The target was an alpha-amylase domain-containing protein from Halobacteriales, possibly just one domain of it. Its site was a patch of beta strands and adjoining loops, rich in aromatic side chains.

Target sequence: RNLAGGETYWRHADSDLGVYERYNNLLVGINNGGSSRTQSVYTSWTNTTLHDYSGTAGDVTTDGSGWVDITVPSEGWVFYAPN

Starting minibinder, 81 residues: MSEKIREKLREVVKDPSISERNKEIARQLLEGKPVYLDDGDKPMKLEAKDGYLYLVAVSPKYGFKAFRLKNKITQFFKYIN

Backbone model:
């Protein structure tokens, strides 16, 4: 499945954790740190369950304002998309 | 780029579940070339540096960032682009 289309929006970035959205298609988190990170991020989806295609953190559901908490494992990544 | 990373990129090139587009990304990285993942003026890219594979971006809000890819590299290439 090609999930990478669309404009890139960086939703969060610090020295260890980057989270970007390919608008309306894909949300990606990459964590370079030594600890698992849970981060609240804005997304283009409201009240929407996003499936974890990395198979590591499990599905998450965005709230009515488009916010969601994602957990990204240390030295790992997650790929989320709506089903 | 480390031999472990190079071996993973070779696995990507041979994996029938990975799109030809994403295999070409892996081939270019094996040649030592950076690969741009979008077509903007400041595109996000993959590149090899200091023995690691990095996702590199410049954004107006966050500036220059580079994120190392260490684990599940073959799986990452199923979905990256």
């Amino acid at each position: 499945r090609n999930l990478a289309g669309g404009e890139t929006y960086w939703r969060h970035a610090d020295s260890d954790l980057g989270v970007y959205e390919r608008y309306n298609n894909l949300l990606v988190g990459i964590n370079n740190g030594g600890s698992s990170r849970t981060q609240s991020v804005y997304t283009s989806w409201t009240n929407t369950t996003l499936h974890d295609y990395s198979g590591t953190a499990g599905d998450v559901t965005t709230d009515g304002s488009g916010w969601v908490d994602i957990t990204v494992p240390s030295e790992g990544w997650v790929f989320y998309a709506p089903n | 780029m480390s031999e472990k990373i190079r071996e993973k990129l070779r696995e990507v090139v041979k994996d029938p579940s990975i799109s030809e587009r994403n295999k070409e990304i892996a081939r270019q990285l094996l040649e030592g070339k950076p690969v741009y993942l979008d077509d903007g003026d400041k595109p996000m890219k993959l590149e090899a540096k200091d023995g690691y594979l990095y996702l590199v971006a410049v954004s107006p809000k966050y500036g220059f960032k580079a994120f190392r890819l260490k684990n599940k590299i073959t799986q990452f290439f199923k979905y990256i682009n």

All structures and outcomes here were computed, so every statement about binding is a prediction from a modelled interface.

The binder's strands covered target Trp10, Tyr20 and Ile30, while its third helix lay against target Tyr53, Trp77 and Phe79. Each step made substitutions in the parent, the best design up to that point.

## Step 1: Positions 68, 78 and 79

When we introduced Arg68 to Lys, Lys78 to Pro and Tyr79 to Trp, we saw far looser predicted binding. No reliable pose emerged. In the parent, Arg68's backbone hydrogen-bonded to target Asn32, Tyr79 rested against target Tyr53 and Phe79, and Lys78 had no lasting contact. Proline may have distorted the third helix, or tryptophan crowded the interface.

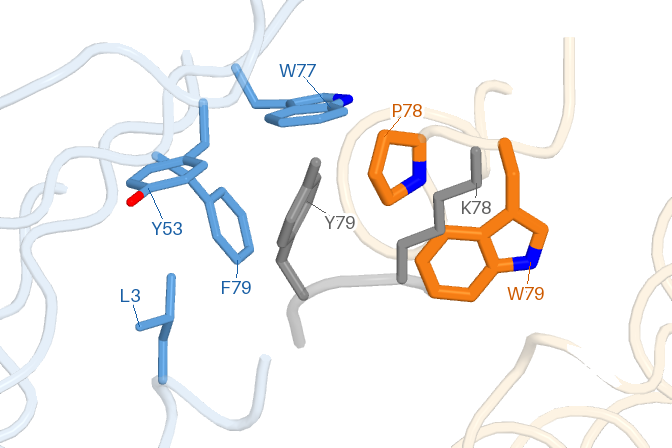
Tyr79 to Trp and Lys78 to Pro, overlaid on the parent's pose near target Tyr53 and Phe79, with old side chains gray, new ones orange and target residues blue. In every panel, a dashed line is a polar contact in that particular model; the text follows the consensus of the predictions, so the two can differ.

## Step 2: Position 68

Where Arg68 to Glu was made, predicted affinity fell steeply. The complex could not be placed with confidence. Glutamate could have kept the backbone hydrogen bond to target Asn32, so I suspect the negative charge, on a site bearing acidic residues such as Glu75.

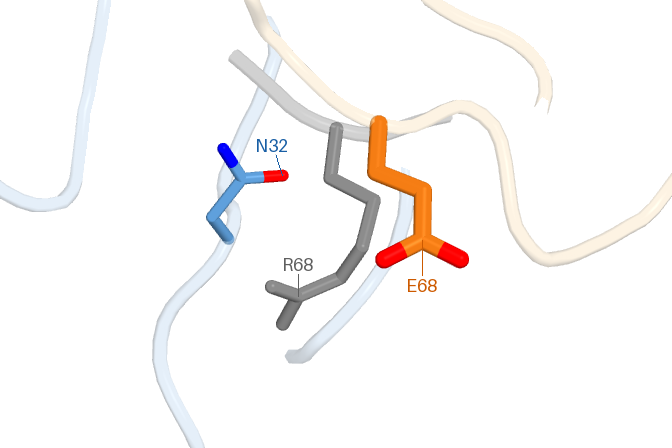
Arg68 to Glu beside target Asn32.

## Step 3: Position 79

With Tyr79 to Ala, predicted binding came out far weaker than for the parent. The model found no dependable pose. A methyl group probably left too little nonpolar surface to cover target Tyr53 and Phe79.

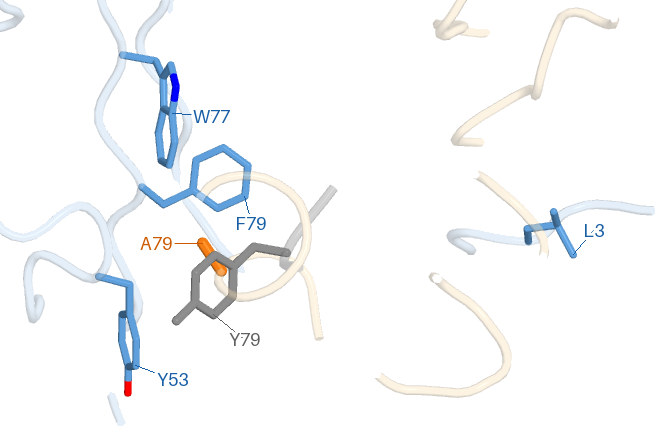
Tyr79 to Ala near target Leu3, Tyr53, Trp77 and Phe79.

## Step 4: Positions 57, 68, 72 and 80

Under Ala57 to Met, Arg68 to Met, Lys72 to Ser and Ile80 to Leu, predicted affinity held about steady. Met57 reached target Ala13 as well as Trp10, and Leu80 remained peripheral. Met68 kept the backbone bond to target Asn32, suggesting that positive charge was dispensable there. Ser72 still touched target Trp77 but lost the hydrogen bond to Ser54. Binder Gln75 also lost backbone partners, while binder Asp38 gained one at target Thr8. The parent was retained.

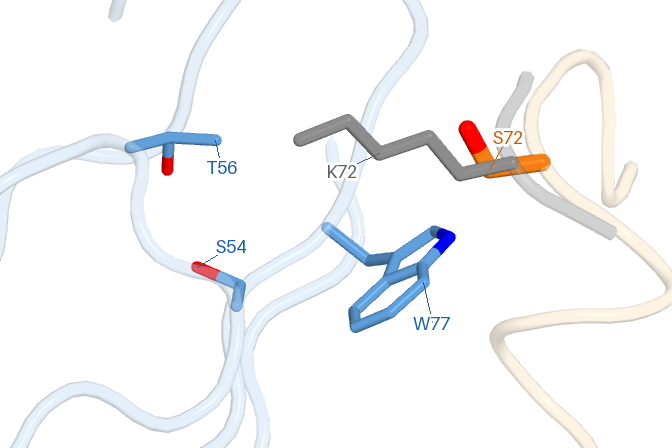
Lys72 to Ser near target Ser54, Thr56 and Trp77.

## Step 5: Positions 62, 68, 76 and 79

Introducing Tyr62 to Phe, Arg68 to Pro, Phe76 to Ile and Tyr79 to Pro gave far looser predicted binding. The pose was uncertain. Prolines in a strand and a helix could have disrupted both. The set also removed the hydroxyl of Tyr62, which had hydrogen-bonded to the backbone of target Arg11, and the ring of Phe76, which had met target Ile30, Trp77 and Phe79.

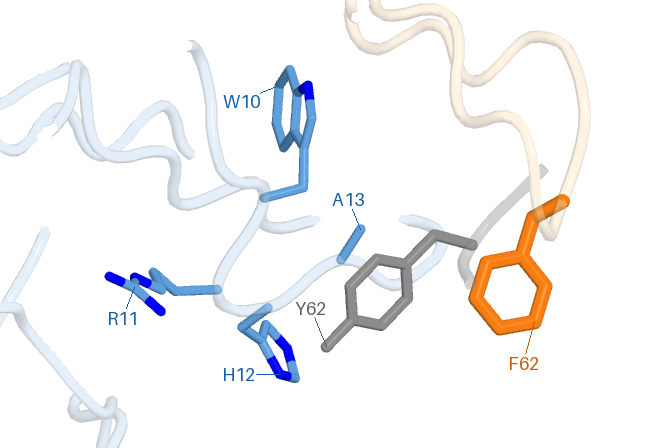
Tyr62 to Phe, overlaid on the parent's pose beside target Trp10, Arg11, His12 and Ala13.

## Step 6: Position 70

Where Lys70 to Glu was made, modelled affinity dropped sharply. No convincing complex formed. This loop lysine had made a salt bridge with target Glu75, and the likely trouble was repulsion between neighbouring carboxylates.

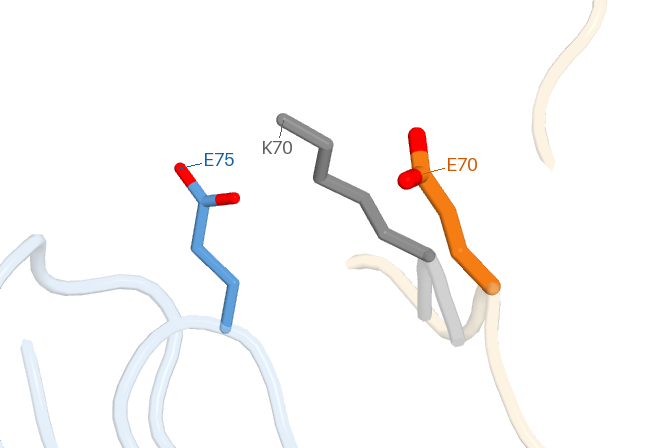
Lys70 to Glu beside target Glu75.

## Step 7: Positions 57, 67, 72 and 76

With Ala57 to Asn, Phe67 to Thr, Lys72 to Arg and Phe76 to Tyr, predicted binding was much weaker than the parent's. The binder had no well-defined placement. Phe67, on the fourth strand, had spanned target Trp10, Asp16 to Gly18, Ile30 and Asn32, a surface threonine could hardly cover. Asn57 and Tyr76 also brought polar groups to nonpolar contacts, so the cause could not be singled out.

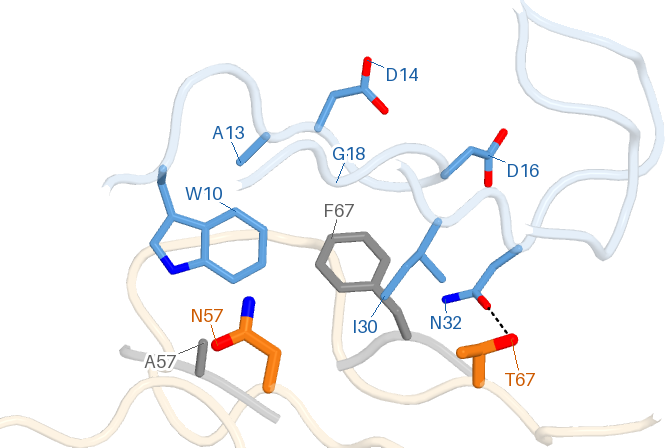
Phe67 to Thr and Ala57 to Asn near target Trp10, Gly18 and Ile30.

## Step 8: Position 21

Under Arg21 to Asn, predicted affinity went down. The resulting pose was unreliable. Arg21 had reached from the second helix to hydrogen-bond with target Asn2, and asparagine was perhaps too short to meet that end of the target.

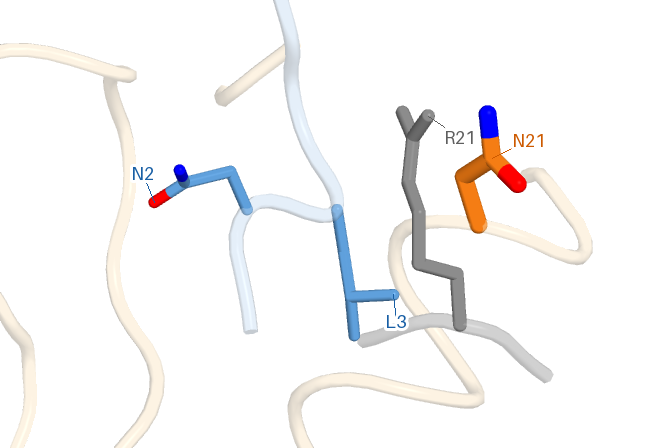
Arg21 to Asn near target Asn2 and Leu3.

## Step 9: Positions 44, 54, 62 and 67

When we introduced Met44 to Ala, Tyr54 to Phe, Tyr62 to Lys and Phe67 to Ile, predicted binding loosened greatly. No trustworthy pose remained. Binder Tyr54 had no persistent target contact, but Met44, Tyr62 and Phe67 all met target Trp10. Replacing them together probably stripped much of the cover from its indole ring.

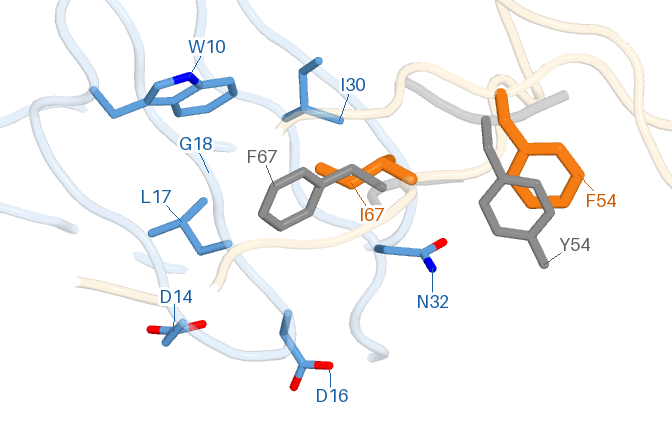
Phe67 to Ile and Tyr54 to Phe, with target Trp10, Gly18 and Ile30.

## Step 10: Position 70

Where Lys70 to Val was made, predicted affinity climbed, and this variant became the parent. Valine stayed against target Glu75 without the salt bridge, and hydrogen bonds from binder Lys72 to target Ser54 and binder Gln75 to target Tyr53 disappeared. The contacts did not explain the gain. Taken with step 6, it suggested that this position needed no positive charge but tolerated a negative one poorly.

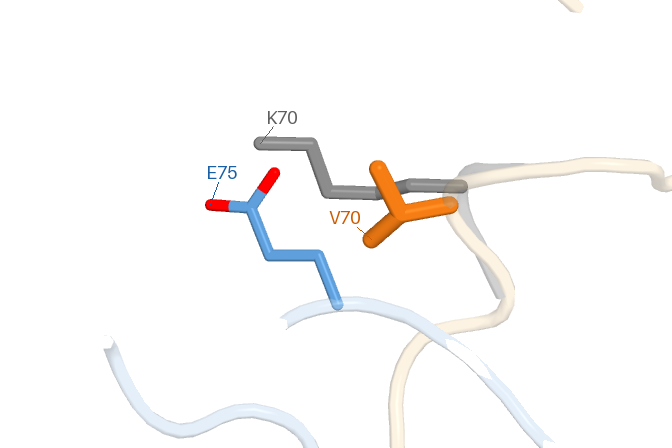
Lys70 to Val beside target Glu75.

## Step 11: Positions 21, 59, 65 and 66

With Arg21 to Ser, Ser59 to Lys, Lys65 to Glu and Ala66 to Leu, predicted binding came out far weaker. The model could not settle on a pose. Lys65 had lain against target Ala13 and Asp14, so glutamate may have been repelled. Ser59 had touched target Trp10, whereas Arg21 and Ala66 only grazed the target; any of these changes could have contributed.

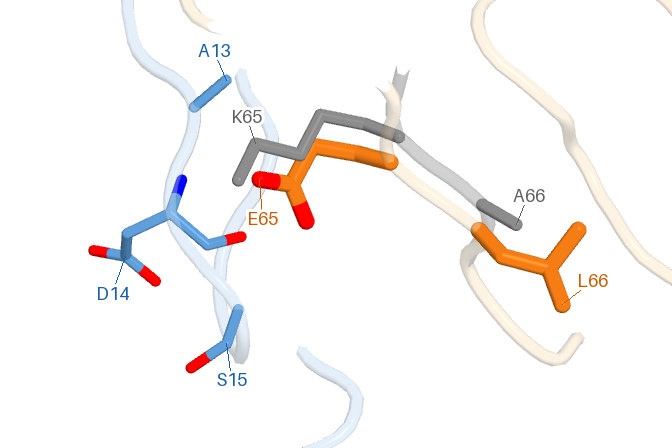
Lys65 to Glu and Ala66 to Leu near target Ala13, Asp14 and Ser15.

## Step 12: Positions 21, 69, 71 and 76

Under Arg21 to Lys, Leu69 to Lys, Asn71 to Leu and Phe76 to Tyr, computed affinity went down steeply. The docking was left unresolved. Leu69 had contacted target Ile30, and Asn71 had hydrogen-bonded to target Glu75 and Trp77. Putting charge at a nonpolar contact while removing a polar amide plausibly mismatched this loop, and Tyr76 added a hydroxyl nearby.

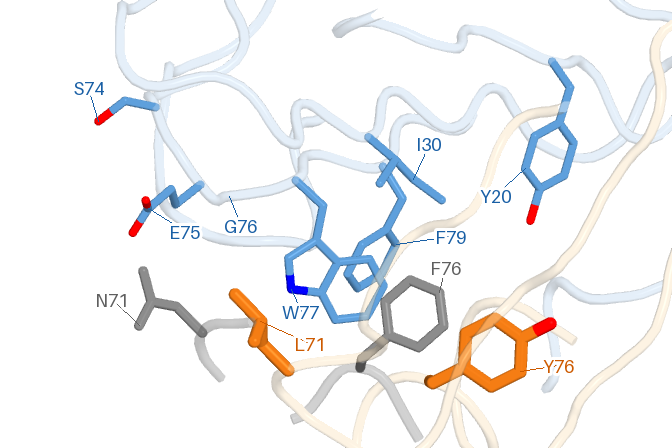
Phe76 to Tyr and Asn71 to Leu near target Ile30, Glu75, Trp77 and Phe79.

## Step 13: Positions 65, 68 and 81

Introducing Lys65 to Arg, Arg68 to Asn and Asn81 to Arg gave much looser predicted binding. Arg81 made new hydrogen bonds to target Asn25, but Arg65 only skimmed target Asp14, and Asn68 lost the backbone bond to target Asn32. The pose shifted toward contacts with target Leu3, and binder Met44 and Tyr62 came off target Trp10. The gains at the edge apparently could not repay that central loss.

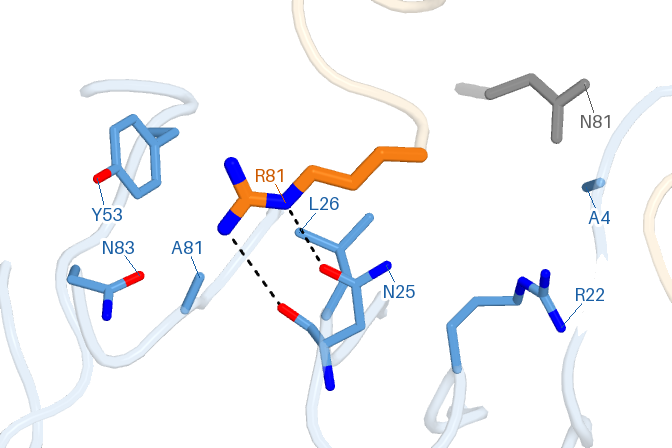
Asn81 to Arg near target Arg22, Asn25 and Leu26.

## Step 14: Positions 8, 57 and 59

Where Lys8 to Glu, Ala57 to Met and Ser59 to Asp were made, predicted affinity rose, and all were carried forward. Position 8 stayed off the interface. Met57 offered target Trp10 a longer nonpolar side chain, while Asp59 touched it less than serine had. Binder Arg68 gained a salt bridge to target Glu75, and binder Leu69 and Val70 reached target Trp77 and Gly76, though some contacts elsewhere lapsed. Met57 had also appeared in the neutral step 4, so I could not credit it alone.

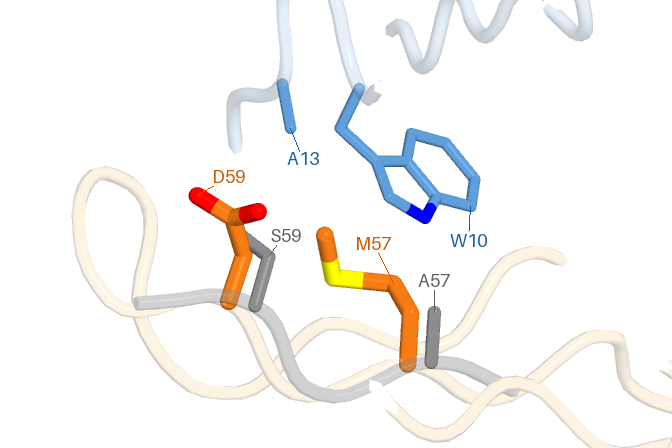
Ala57 to Met and Ser59 to Asp near target Trp10 and Ala13.

## Step 15: Positions 58, 61, 73 and 79

With Val58 to Asn, Lys61 to Gln, Ile73 to Leu and Tyr79 to Leu, predicted binding came out stronger, making this the new parent. Of these, only position 79 consistently met the target. Leucine gave up target Leu3 but kept Tyr53 and Phe79, apparently supplying the bulk alanine had lacked. The backbones of binder Leu37 and Asn81 gained hydrogen bonds to target Arg22, and binder Arg21 settled against target Ala4. The improvement belonged to the set as a whole.

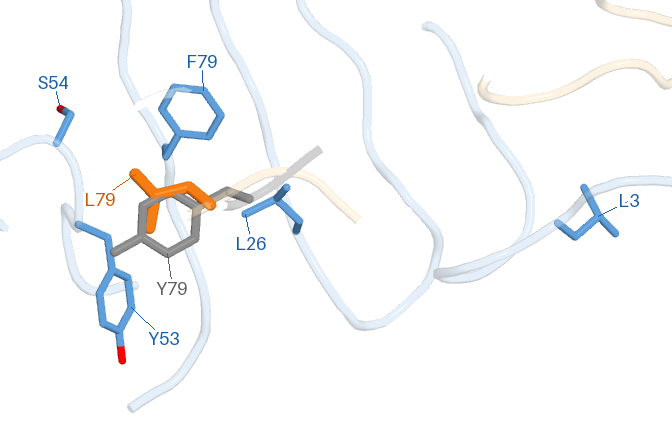
Tyr79 to Leu near target Leu3, Tyr53 and Phe79.

## Step 16: Positions 57, 75 and 81

Under Met57 to Tyr, Gln75 to Ala and Asn81 to Tyr, predicted affinity fell a long way. Tyr57 still met target Trp10, but Ala75 could not make glutamine's hydrogen bonds to target Ser54 and Trp77. Tyr81 leaned on target Ala4 and Arg22 without the former backbone bond, and binder Lys42 lost its bond to target Thr8. The thinner polar network probably mattered.

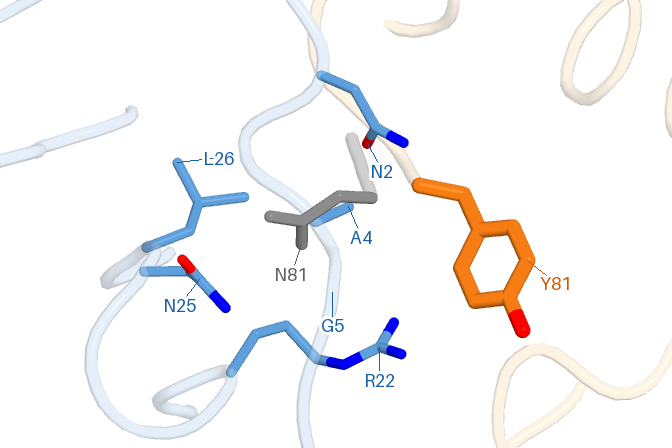
Asn81 to Tyr near target Ala4, Arg22 and Leu26.

## Step 17: Positions 21, 72 and 81

When we introduced Arg21 to Trp, Lys72 to Leu and Asn81 to Glu, we saw far looser predicted binding. Trp21 met target Asn2 and Leu3 instead of Ala4, and Leu72 lost a faint contact with target Trp77. Glu81 gave up target Gly5, Arg22 and Leu26, merely brushing Arg1 and Asn25. Bonds from binder Lys42 and Gln75 to target Thr8 and Ser54 also went, suggesting a disturbance beyond the substituted positions.

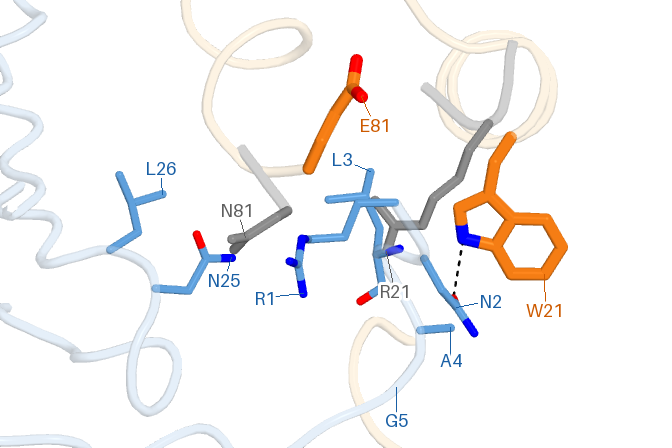
Asn81 to Glu and Arg21 to Trp near target Arg1, Asn2, Leu3 and Asn25.

## Step 18: Positions 62, 67 and 68

Where Tyr62 to Phe, Phe67 to Ile and Arg68 to Ser were made, predicted affinity dropped heavily. Phe62 lost the hydrogen bond to target Arg11, and Ile67 no longer reached target Asp16 and Leu17. Ser68 hydrogen-bonded to target Asn32 but could not form the salt bridge to Glu75. Binder Leu55 also left target Trp10. Each new side chain was smaller, and together they probably underfilled the interface.

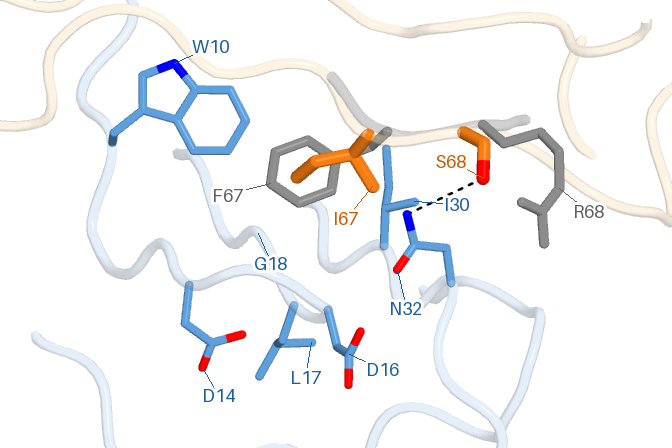
Phe67 to Ile and Arg68 to Ser near target Trp10, Asp16, Leu17 and Asn32.

## What the target wanted

The best design came from step 15 and combined the substitutions of steps 10, 14 and 15. Its interface was confidently modelled, and its predicted binding was far better than at the start.

Final sequence: MSEKIREELREVVKDPSISERNKEIARQLLEGKPVYLDDGDKPMKLEAKDGYLYLVMNDPQYGFKAFRLVNKLTQFFKLIN

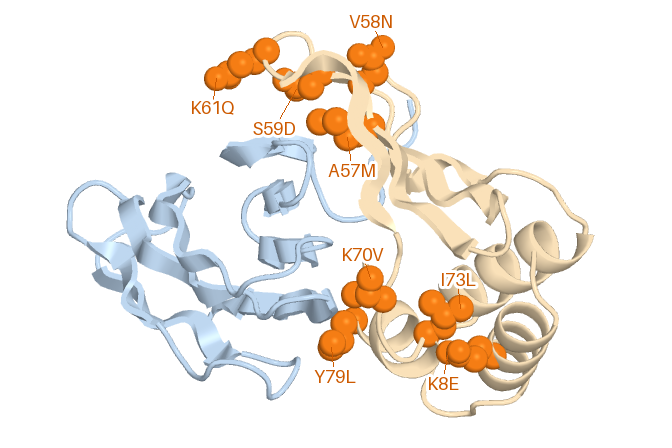
The final complex, with the target pale blue, the binder pale orange and side chains that differ from the start as orange spheres.

The predictions favored nonpolar cover over two aromatic patches. Binder Met44, Leu55, Met57, Tyr62 and Phe67 surrounded target Trp10, while binder Leu69, Phe76 and Leu79 covered the patch formed by target Tyr53, Trp77 and Phe79. Position 79 appeared to need bulk but no ring, and position 70 did best with neutral valine. Position 68 suited a long side chain, arginine or methionine.

Around these patches, the favored designs kept Arg21 and polar groups at binder Asp38, Tyr62, Gln75 and Asn81, although the evidence for individual residues there was mostly indirect. The predictions argued against glutamate at 68 or 70 and alanine at 79. More tentatively, since those changes came in groups, they disfavored shrinking Phe67, replacing Phe76, putting proline in the contacting strand or helix, and gaining edge contacts at the expense of target Trp10.